The target was a glutaredoxin domain-containing protein from the plant order Caryophyllales.

Target sequence: MDTLRPLVDEKPVVIFSRNNSDPVSHSMKQLFTSYGANPVVYELNQLPNRQEVENALDQVAVQTPSVPAIFIGGNFIGGANDVIGLQVRGELVQKLIDARAIWFWNRNQ

The binder was a 115-residue nanobody (VHH) with the starting sequence: QLQLVESGGGLVQAGGSMRLSCAASRNIRYFALGWHRQAPGKQRELVAKILGTYTDYADSVKGRFTISRDNTKNTVYLQMNSLKVEDTAVYYCAAQAPSDGETYWGQGTQVTVSS

Computed backbone of the complex, before any changes:
């Protein structure tokens, strides 16, 4: 987990992908961008400490070790299906607001 | 760079309906859009907001007001039903760039609800 902390705290939305050809990771980046967020994407094949990062991701995602691995506000969300689940339940925008990933008025503004 | 112009305000009896429109000078597809209001002697408050398919409302208007938009016309609407005297205010259209928080305001349109 200490290995992930600097990476997942760098931006409000962080996506770990295997490489730049992964269509699921591209779709996730486009989804967050459509809400006005600016996700950072870490491609595991480009990381100098790839194995250490992969091991840390496996520990966080005990039952779902697949990429993409998505963090919002430094918290592990899961993969693409977990993000879509938040979207369907109407919870994704509030998580983006809480993480300061996007600007969107509060009721008292 | 983004200009917003409200229309549709005026005088309406309590229990009536009114639709506000807000014409934008350019594409609003990816903006957070909202309606705010300011009653005399009160602070400006958010009434309704929309981003993508997500909408939310102030508790005082929930069930009575509906925000919508037509991206092909660059227009935002506020449908106001079952109007009350306490809905009397100047209503402002707003657009906020979600990526950096830059906010654009219209000039406002007066809504007066008479008993």
């Amino acid at each position: 987990m200490d290995t992930l902390r600097p990476l997942v705290d760098e931006k409000p939305v962080v996506i770990f992908s295997r490489n730049n050809s992964d269509p699921v990771s591209h779709s996730m980046k486009q989804l967050f961008t459509s809400y006005g967020a600016n996700p950072v994407v870490y491609e595991l094949n480009q990381l100098p400490n790839r194995q250490e990062v992969e091991n840390a991701l496996d520990q966080v995602a005990v039952q779902t070790p697949s990429v993409p691995a998505i963090f919002i506000g430094g918290n592990f969300i899961g993969g693409a299906n977990d993000v879509i689940g938040l979207q369907v339940r109407g919870e994704l925008v509030q998580k983006l607001i809480d993480a300061r990933a996007i600007w969107f008025w509060n009721r008292n503004q | 760079q983004l200009q917003l112009v409200e229309s549709g305000g005026g005088l309406v009896q309590a229990g009536g309906s009114m639709r506000l429109s807000c014409a934008a000078s350019r594409n609003i597809r990816y903006f957070a859009l909202g309606w705010h209001r300011q009653a005399p002697g009160k602070q400006r408050e958010l009434v309704a907001k929309i981003l993508g398919t997500y909408t939310d409302y102030a508790d005082s208007v929930k069930g009575r007001f509906t925000i919508s938009r037509d991206n092909t016309k660059n227009t935002v609407y506020l449908q106001m039903n079952s109007l009350k005297v306490e809905d009397t205010a100047v209503y402002y259209c707003a657009a906020q760039a979600p990526s950096d928080g830059e906010t654009y305001w219209g000039q406002g349109t007066q809504v007066t609800v008479s008993s």

The site combined an aromatic loop near the target's C terminus (Ile102, Trp103, Phe104, Trp105 and Arg107) with the helical surface around Tyr35 and Val93. In the starting design, CDR3 lay against this loop, CDR2 reached across to the helices, and framework residues helped enclose target Trp105. Numbering is sequential along each chain and follows no antibody scheme, and all mutations were made in the binder. Every structure and outcome described here was computed for the modelled interface, and none was measured.

## Mutant 1: A32G

Binder Ala32, in CDR1, rested against target Phe104. Its replacement by glycine was predicted to boost binding, and this mutant became the working design. Gly32 only grazed target Phe104 and Trp105, while binder Gln96 exchanged its hydrogen bond to the Phe104 backbone for bonds to Trp105. Removing the methyl group probably gave the aromatic loop room to settle.

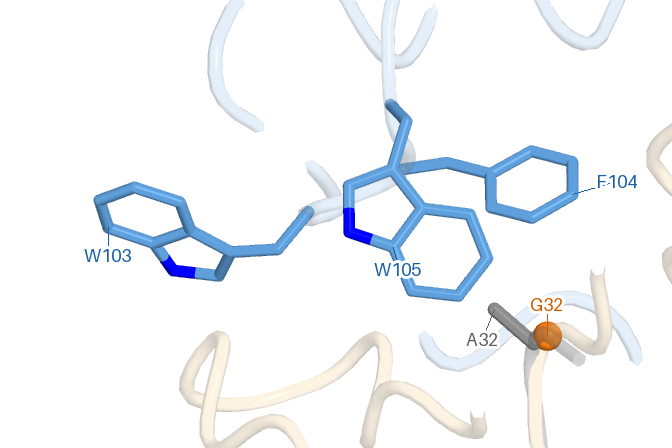
A32G beside target Trp103, Phe104 and Trp105, with the old side chain in gray, the new one in orange and target residues in blue. Throughout, dashed lines are the polar contacts of just the one model drawn; some don't hold up in repeat predictions, and the text doesn't count them.

## Mutant 2: G101R

Arginine replaced binder Gly101, a CDR3 residue in marginal contact with target Trp103. The calculation disfavored the mutation, and it was dropped. Arg101 lay against Trp103, and new contacts formed elsewhere, but binder Gln96 lost its hydrogen bonds to target Trp105. That loss may have outweighed the gains.

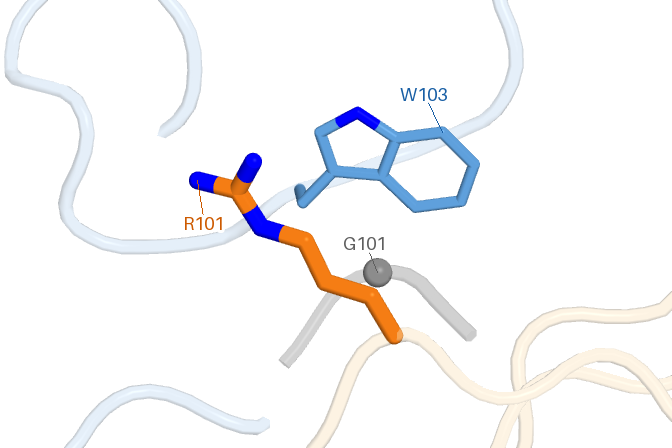
G101R beside target Trp103.

## Mutant 3: P98G

Binder Pro98, in CDR3, contacted target Gly36 and Ile102 and shared a backbone hydrogen bond with Trp103. Glycine here was expected to hurt severely and was not kept. The hydrogen bond survived, but the proline's packing disappeared, as did that of binder Gln96 against target Trp103. In this background, the ring probably supplied both nonpolar surface and useful rigidity.

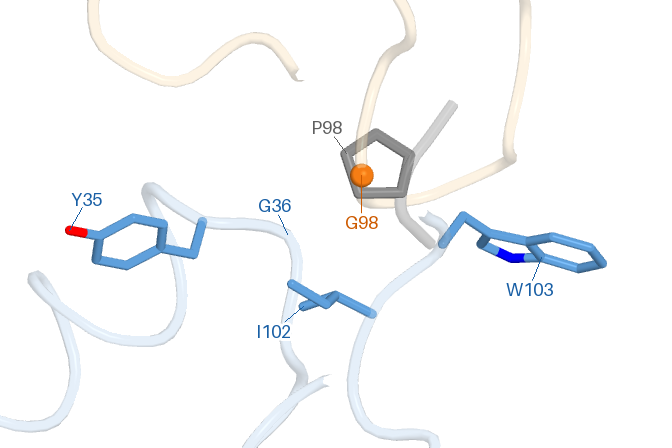
P98G with target Tyr35, Gly36, Ile102 and Trp103.

## Mutant 4: P98V

The same proline, lying against target Gly36 and Ile102, was changed to valine. This was predicted to diminish binding, so proline stayed. Valine reproduced the proline's contacts, but binder Leu46 parted from target Trp105. The local contacts did not explain the result, although a small shift in docking may have contributed.

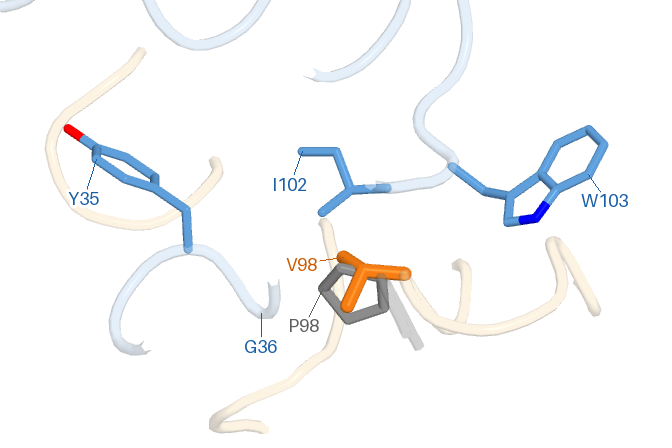
P98V with target Tyr35, Gly36, Ile102 and Trp103.

## Mutant 5: Q96V

Binder Gln96, in CDR3, touched target Trp103 and Trp105 and hydrogen-bonded to the latter. Valine was favored by the calculation and entered the working design. It gave up those hydrogen bonds and nestled against target Phe104 and Trp105. A compact hydrophobic side chain may suit these rings better than a flexible amide, which must shed water to be buried.

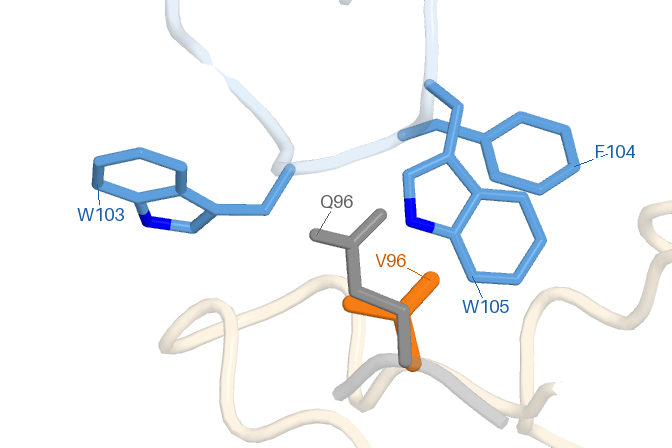
Q96V with target Trp103, Phe104 and Trp105.

## Mutant 6: P98G, D100G and G101R

Three CDR3 residues changed together. Binder Pro98 had contacted target Ile102 and bonded to the Trp103 backbone, whereas binder Asp100 and Gly101 only skimmed Trp103. The combination was expected to hurt and was set aside. Arg101 leaned on target Trp103, but Gly98 made only faint contacts and lacked the backbone hydrogen bond. Two new glycines close together may have left the loop too mobile.

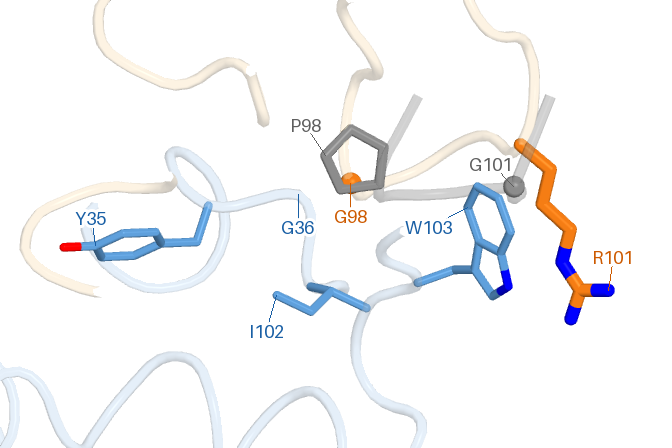
P98G and G101R with target Tyr35, Gly36, Ile102 and Trp103.

## Mutant 7: L51I, P98G and G101R

Binder Leu51, in CDR2, sat against target Tyr35 and Phe104. It was mutated along with Pro98, which lay on target Ile102, and Gly101, at the edge of target Trp103. The set was predicted to boost binding, and all three mutations were carried forward.

Ile51 kept the leucine's partners and added target Val93. Gly98 held the backbone bond to target Trp103, and Arg101 lay against that tryptophan. Binder Tyr30, Thr53 and Ser99 also gained contacts with target Thr33, Tyr35 and Ile102, respectively. Isoleucine's branching may have fitted the helical surface better, but its contribution was not isolated, since this mutant also differed from mutant 6 in retaining Asp100.

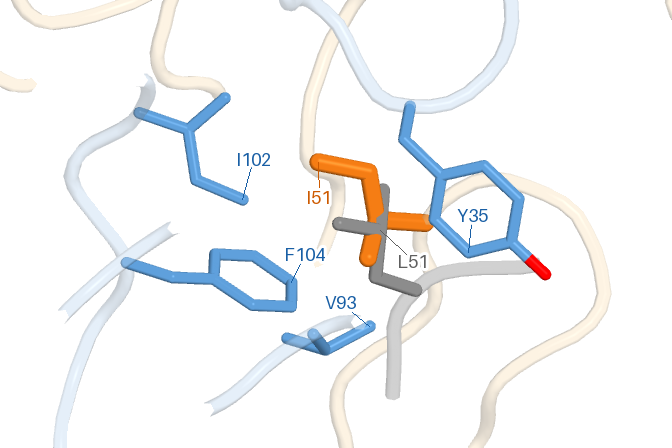
L51I with target Tyr35, Val93, Ile102 and Phe104.

## Mutant 8: D100G

Binder Asp100, which made only glancing contact with target Trp103, became glycine. The calculation disfavored this, and aspartate was retained. Gly100 was equally peripheral, but neighboring Ser99 lost its contact with target Ile102, suggesting an indirect effect on the shape of CDR3.

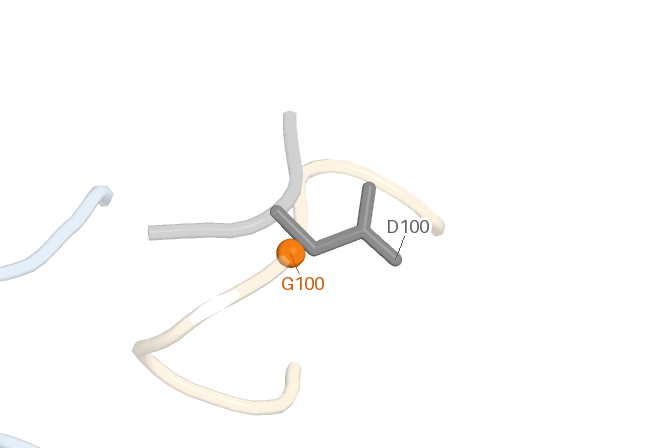
D100G, with no target residue near enough to be drawn.

## Mutant 9: R29E, V96S and T103D

Binder Arg29, in CDR1, brushed target Gln30 and Ser34. In CDR3, Val96 contacted target Trp103, Phe104 and Trp105, and binder Thr103 both touched and hydrogen-bonded to Trp105. The triple mutation was predicted to diminish binding sharply and was rejected. The complex could not be modelled reliably, so no new contacts could be assigned. A hydroxyl and a negative charge beside the aromatic loop were plausible causes, although no single mutation could be blamed.

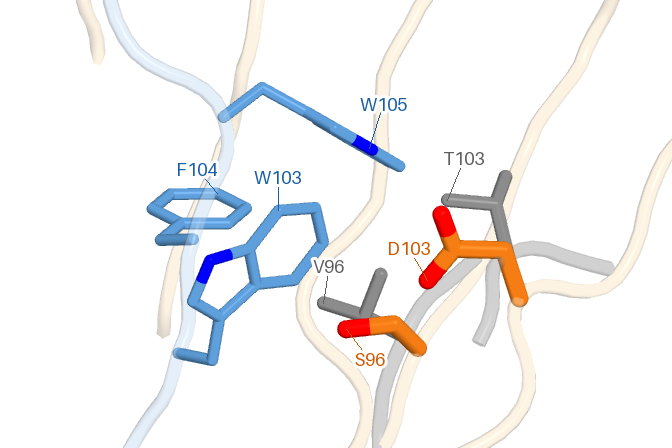
V96S and T103D laid onto the earlier design's pose, with target Trp103, Phe104 and Trp105.

## Mutant 10: G32A

Binder Gly32, in light contact with target Phe104 and Trp105, was returned to alanine. The reversion was expected to hurt greatly, and glycine stayed. Ala32 again met target Phe104, but binder Val96 lost that ring and binder Ile51 lost target Val93. Together with mutant 1, this suggested that even a methyl group here obstructed the surrounding packing.

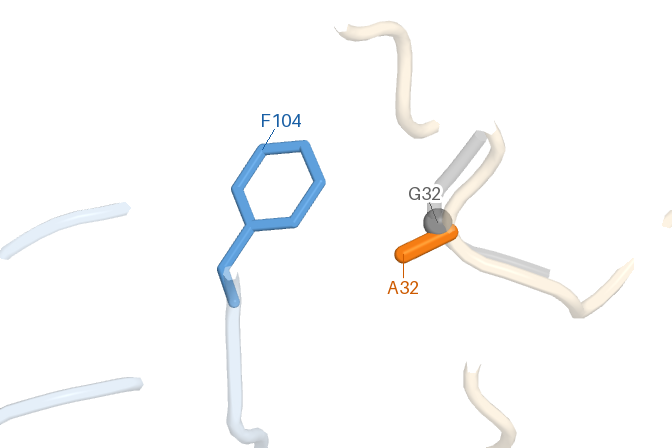
G32A beside target Phe104.

## Mutant 11: I50S, G98I and D100L

Binder Ile50, in CDR2, and Asp100 lay at the fringes of target Phe104 and Trp103, respectively, while binder Gly98 bonded to the Trp103 backbone. The three mutations were disfavored and not adopted. Ile98 reached target Phe104 but lost the backbone bond, Ser50 remained marginal, and Leu100 found no stable partner. Binder Val96 also separated from target Trp103, so a displaced CDR3 was one possible cause.

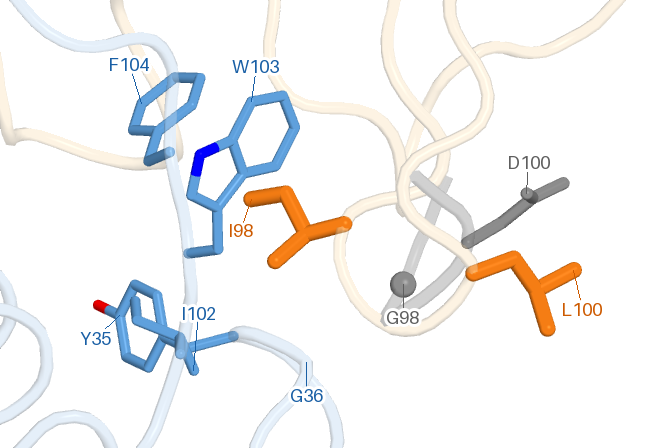
G98I and D100L, with the old binder laid onto the new pose, beside target Tyr35, Gly36, Ile102, Trp103 and Phe104.

## Mutant 12: G52A, A97Y and D100S

Binder Gly52, in CDR2, scarcely reached target Ser34 and Tyr35. In CDR3, Ala97 had no consistent target contact and Asp100 grazed target Trp103. The combination was expected to help and became the working design. Ala52 fitted against Ser34 and Tyr35, whereas Tyr97 and Ser100 added no contacts. Binder Thr53 lost its hydrogen bond to target Tyr35, and binder Ser99 left target Ile102. The new methyl group may have filled a small gap, though it was never tested alone.

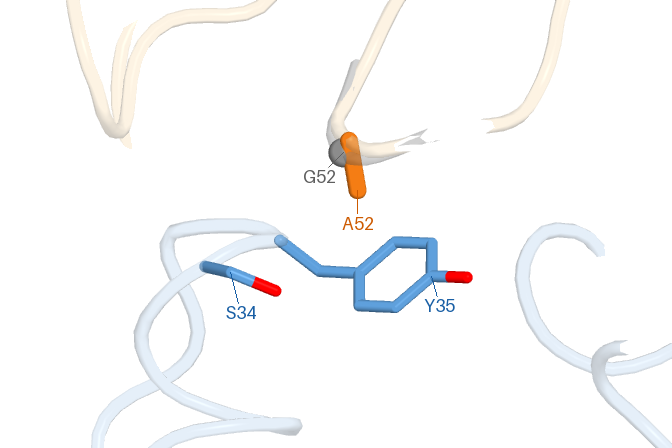
G52A beside target Ser34 and Tyr35.

## Mutant 13: S100G

Glycine replaced binder Ser100, at the margin of target Trp103. Predicted binding was essentially unchanged, and serine was kept. No contacts shifted. Glycine may have cost less than in mutant 8 because the contact between binder Ser99 and target Ile102 was already absent.

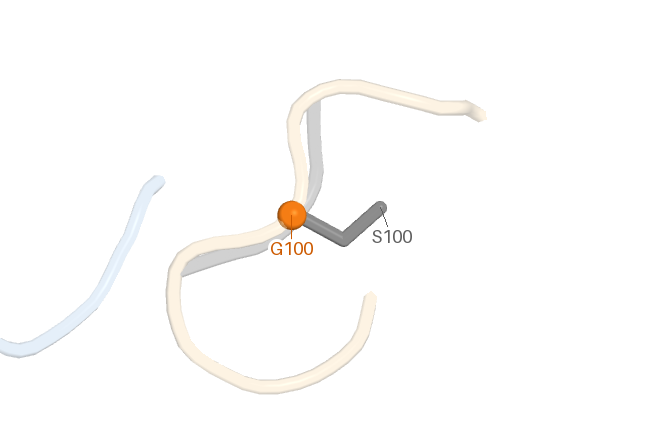
S100G, with no target residue within drawing range.

## Mutant 14: G34D

Binder Gly34, in CDR1, lay just within reach of target Trp105. Aspartate here was strongly disfavored by the calculation and was discarded. No dependable binding pose emerged. A carboxylate probably crowded the tryptophan and placed a poorly solvated charge in a largely nonpolar pocket.

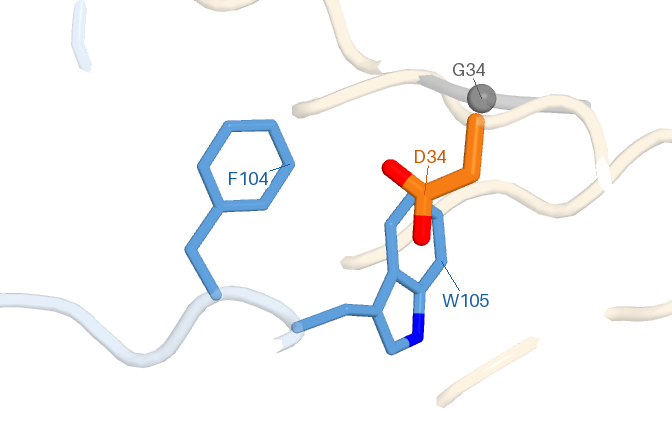
G34D laid onto the earlier design's pose, with target Phe104 and Trp105.

## Mutant 15: R29Q

Binder Arg29, which brushed target Ser34, was changed to glutamine. The calculation was indifferent, and arginine remained. Gln29 made the same faint contact, suggesting that the positive charge contributed little at this edge of the interface.

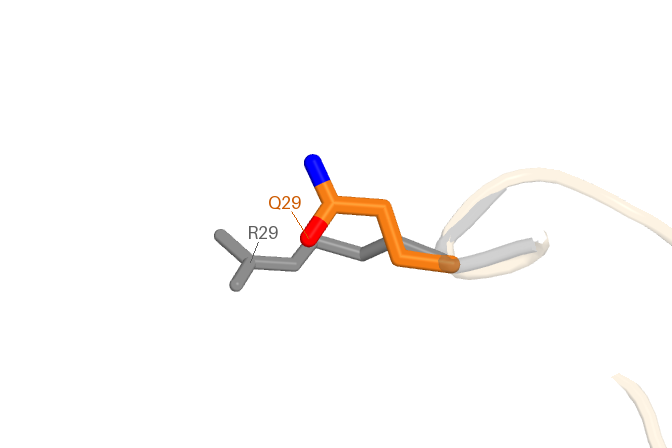
R29Q, with no target residue close enough to show.

## Mutant 16: Y30H, L33F and A58Y

In CDR1, Tyr30 rested on target Thr33 and Ser34, and Leu33 skimmed target Phe104 and Trp105. Ala58, in CDR2, had no lasting target contact. Mutating all three was expected neither to help nor to hurt, and the working design stood. His30 kept only Thr33, while Phe33 and Tyr58 made marginal contacts. Binder Ser99 regained target Ile102 as binder Thr103 lost target Trp105, so gains and losses may have cancelled.

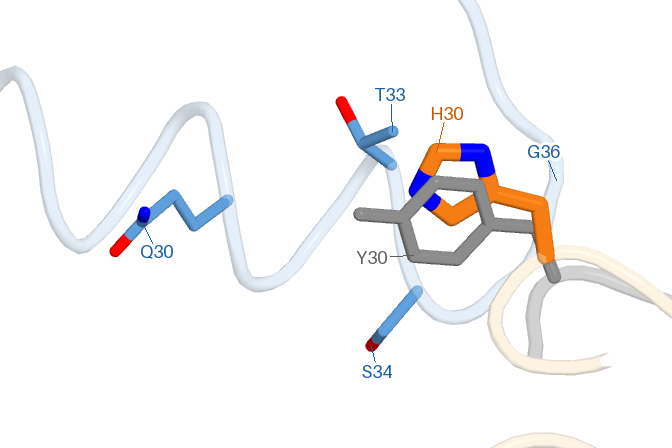
Y30H with target Gln30, Thr33, Ser34 and Gly36.

## Mutant 17: L33Y, Y54N and A94M

Binder Leu33 bordered target Phe104 and Trp105, Tyr54 in CDR2 contacted target Val93, and Ala94 in CDR3 abutted target Trp105. Together, the mutations were predicted to diminish binding greatly and were not retained. The binder could not be placed with confidence. Methionine may have crowded Trp105, and asparagine may have removed hydrophobic cover from Val93, but the three effects could not be separated.

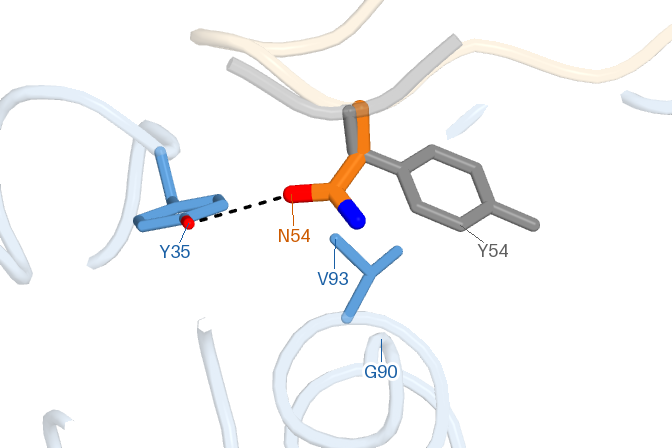
Y54N with target Tyr35, Gly90 and Val93.

## Mutant 18: E102K

Binder Glu102, in CDR3, had no persistent contact with the target. Reversing its charge left predicted binding about the same, and glutamate was kept. Lys102 also found no partner, consistent with a side chain facing solvent.

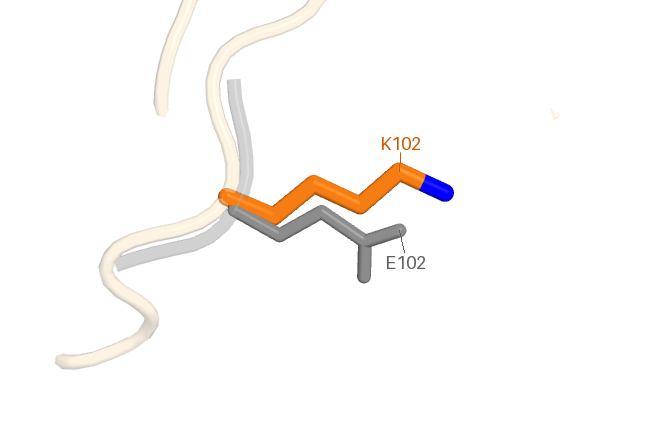
E102K, with no target residue near enough to appear.

## Mutant 19: Y57E

Binder Tyr57, in CDR2, lightly touched target Arg107. Glutamate was neutral in the calculation and was not adopted. Glu57 formed no salt bridge, perhaps because binder Asp56 and Asp59 already engaged that arginine.

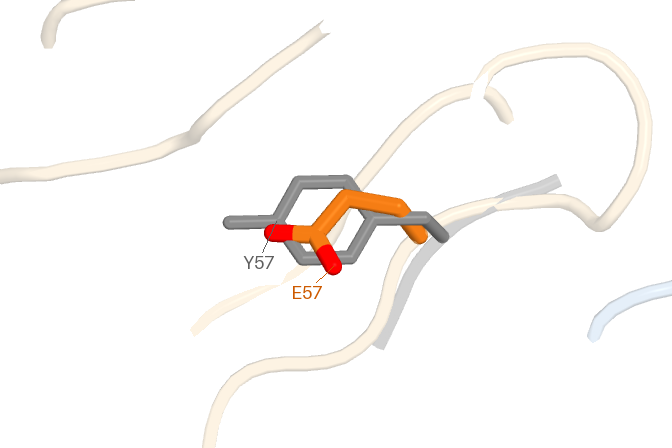
Y57E, with no target residue close enough to be drawn.

## The final design and the target's preferences

The best design overall was mutant 12, which carried A32G, L51I, G52A, Q96V, A97Y, P98G, D100S and G101R. It was predicted to bind far better than the starting nanobody, and its interface was modelled with confidence.

Final sequence: QLQLVESGGGLVQAGGSMRLSCAASRNIRYFGLGWHRQAPGKQRELVAKIIATYTDYADSVKGRFTISRDNTKNTVYLQMNSLKVEDTAVYYCAAVYGSSRETYWGQGTQVTVSS

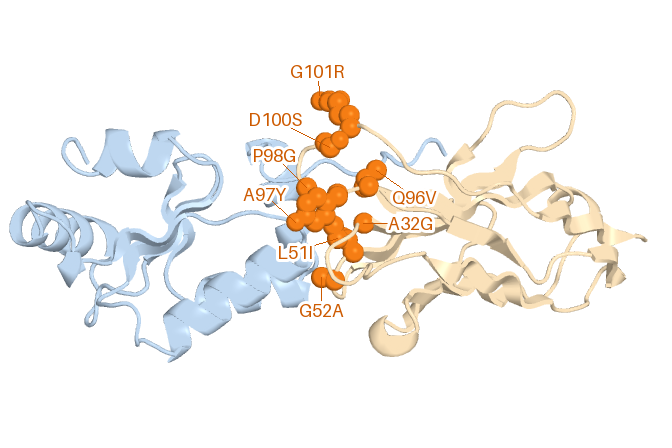
The whole final complex, with the target in pale blue, the binder in pale orange and side chains that differ from the start as orange spheres.

The predictions favored a close-fitting, largely nonpolar cradle for target Trp103, Phe104 and Trp105. Binder Val96 touched all three and was preferred to glutamine. Binder His36, Leu46, Lys49, Ala94 and Thr103 surrounded Trp105, with Lys49 and Thr103 supplying hydrogen bonds. Leaving room also appeared important, since glycine was preferred to alanine at binder position 32 and to aspartate at 34.

Against the target's helices, the favored design used hydrophobic side chains: binder Ile51 bridged target Tyr35, Val93 and Phe104, supported by the small Ala52 and the aromatic Tyr30 and Tyr54. Acidic residues at binder positions 56 and 59 paired with target Arg107, although they were never varied. Every working design kept the backbone hydrogen bond from binder position 98 to target Trp103. Gly98 and Arg101 were each disfavored alone and were adopted only alongside Ile51, so neither was a general preference.

The calculations argued against adding bulk or negative charge around target Phe104 and Trp105, and against combinations that made the hydrophobic contacts at binder positions 54 or 96 polar. The single charge changes tried at peripheral binder positions 29, 57 and 102 were tolerated but offered no predicted gain.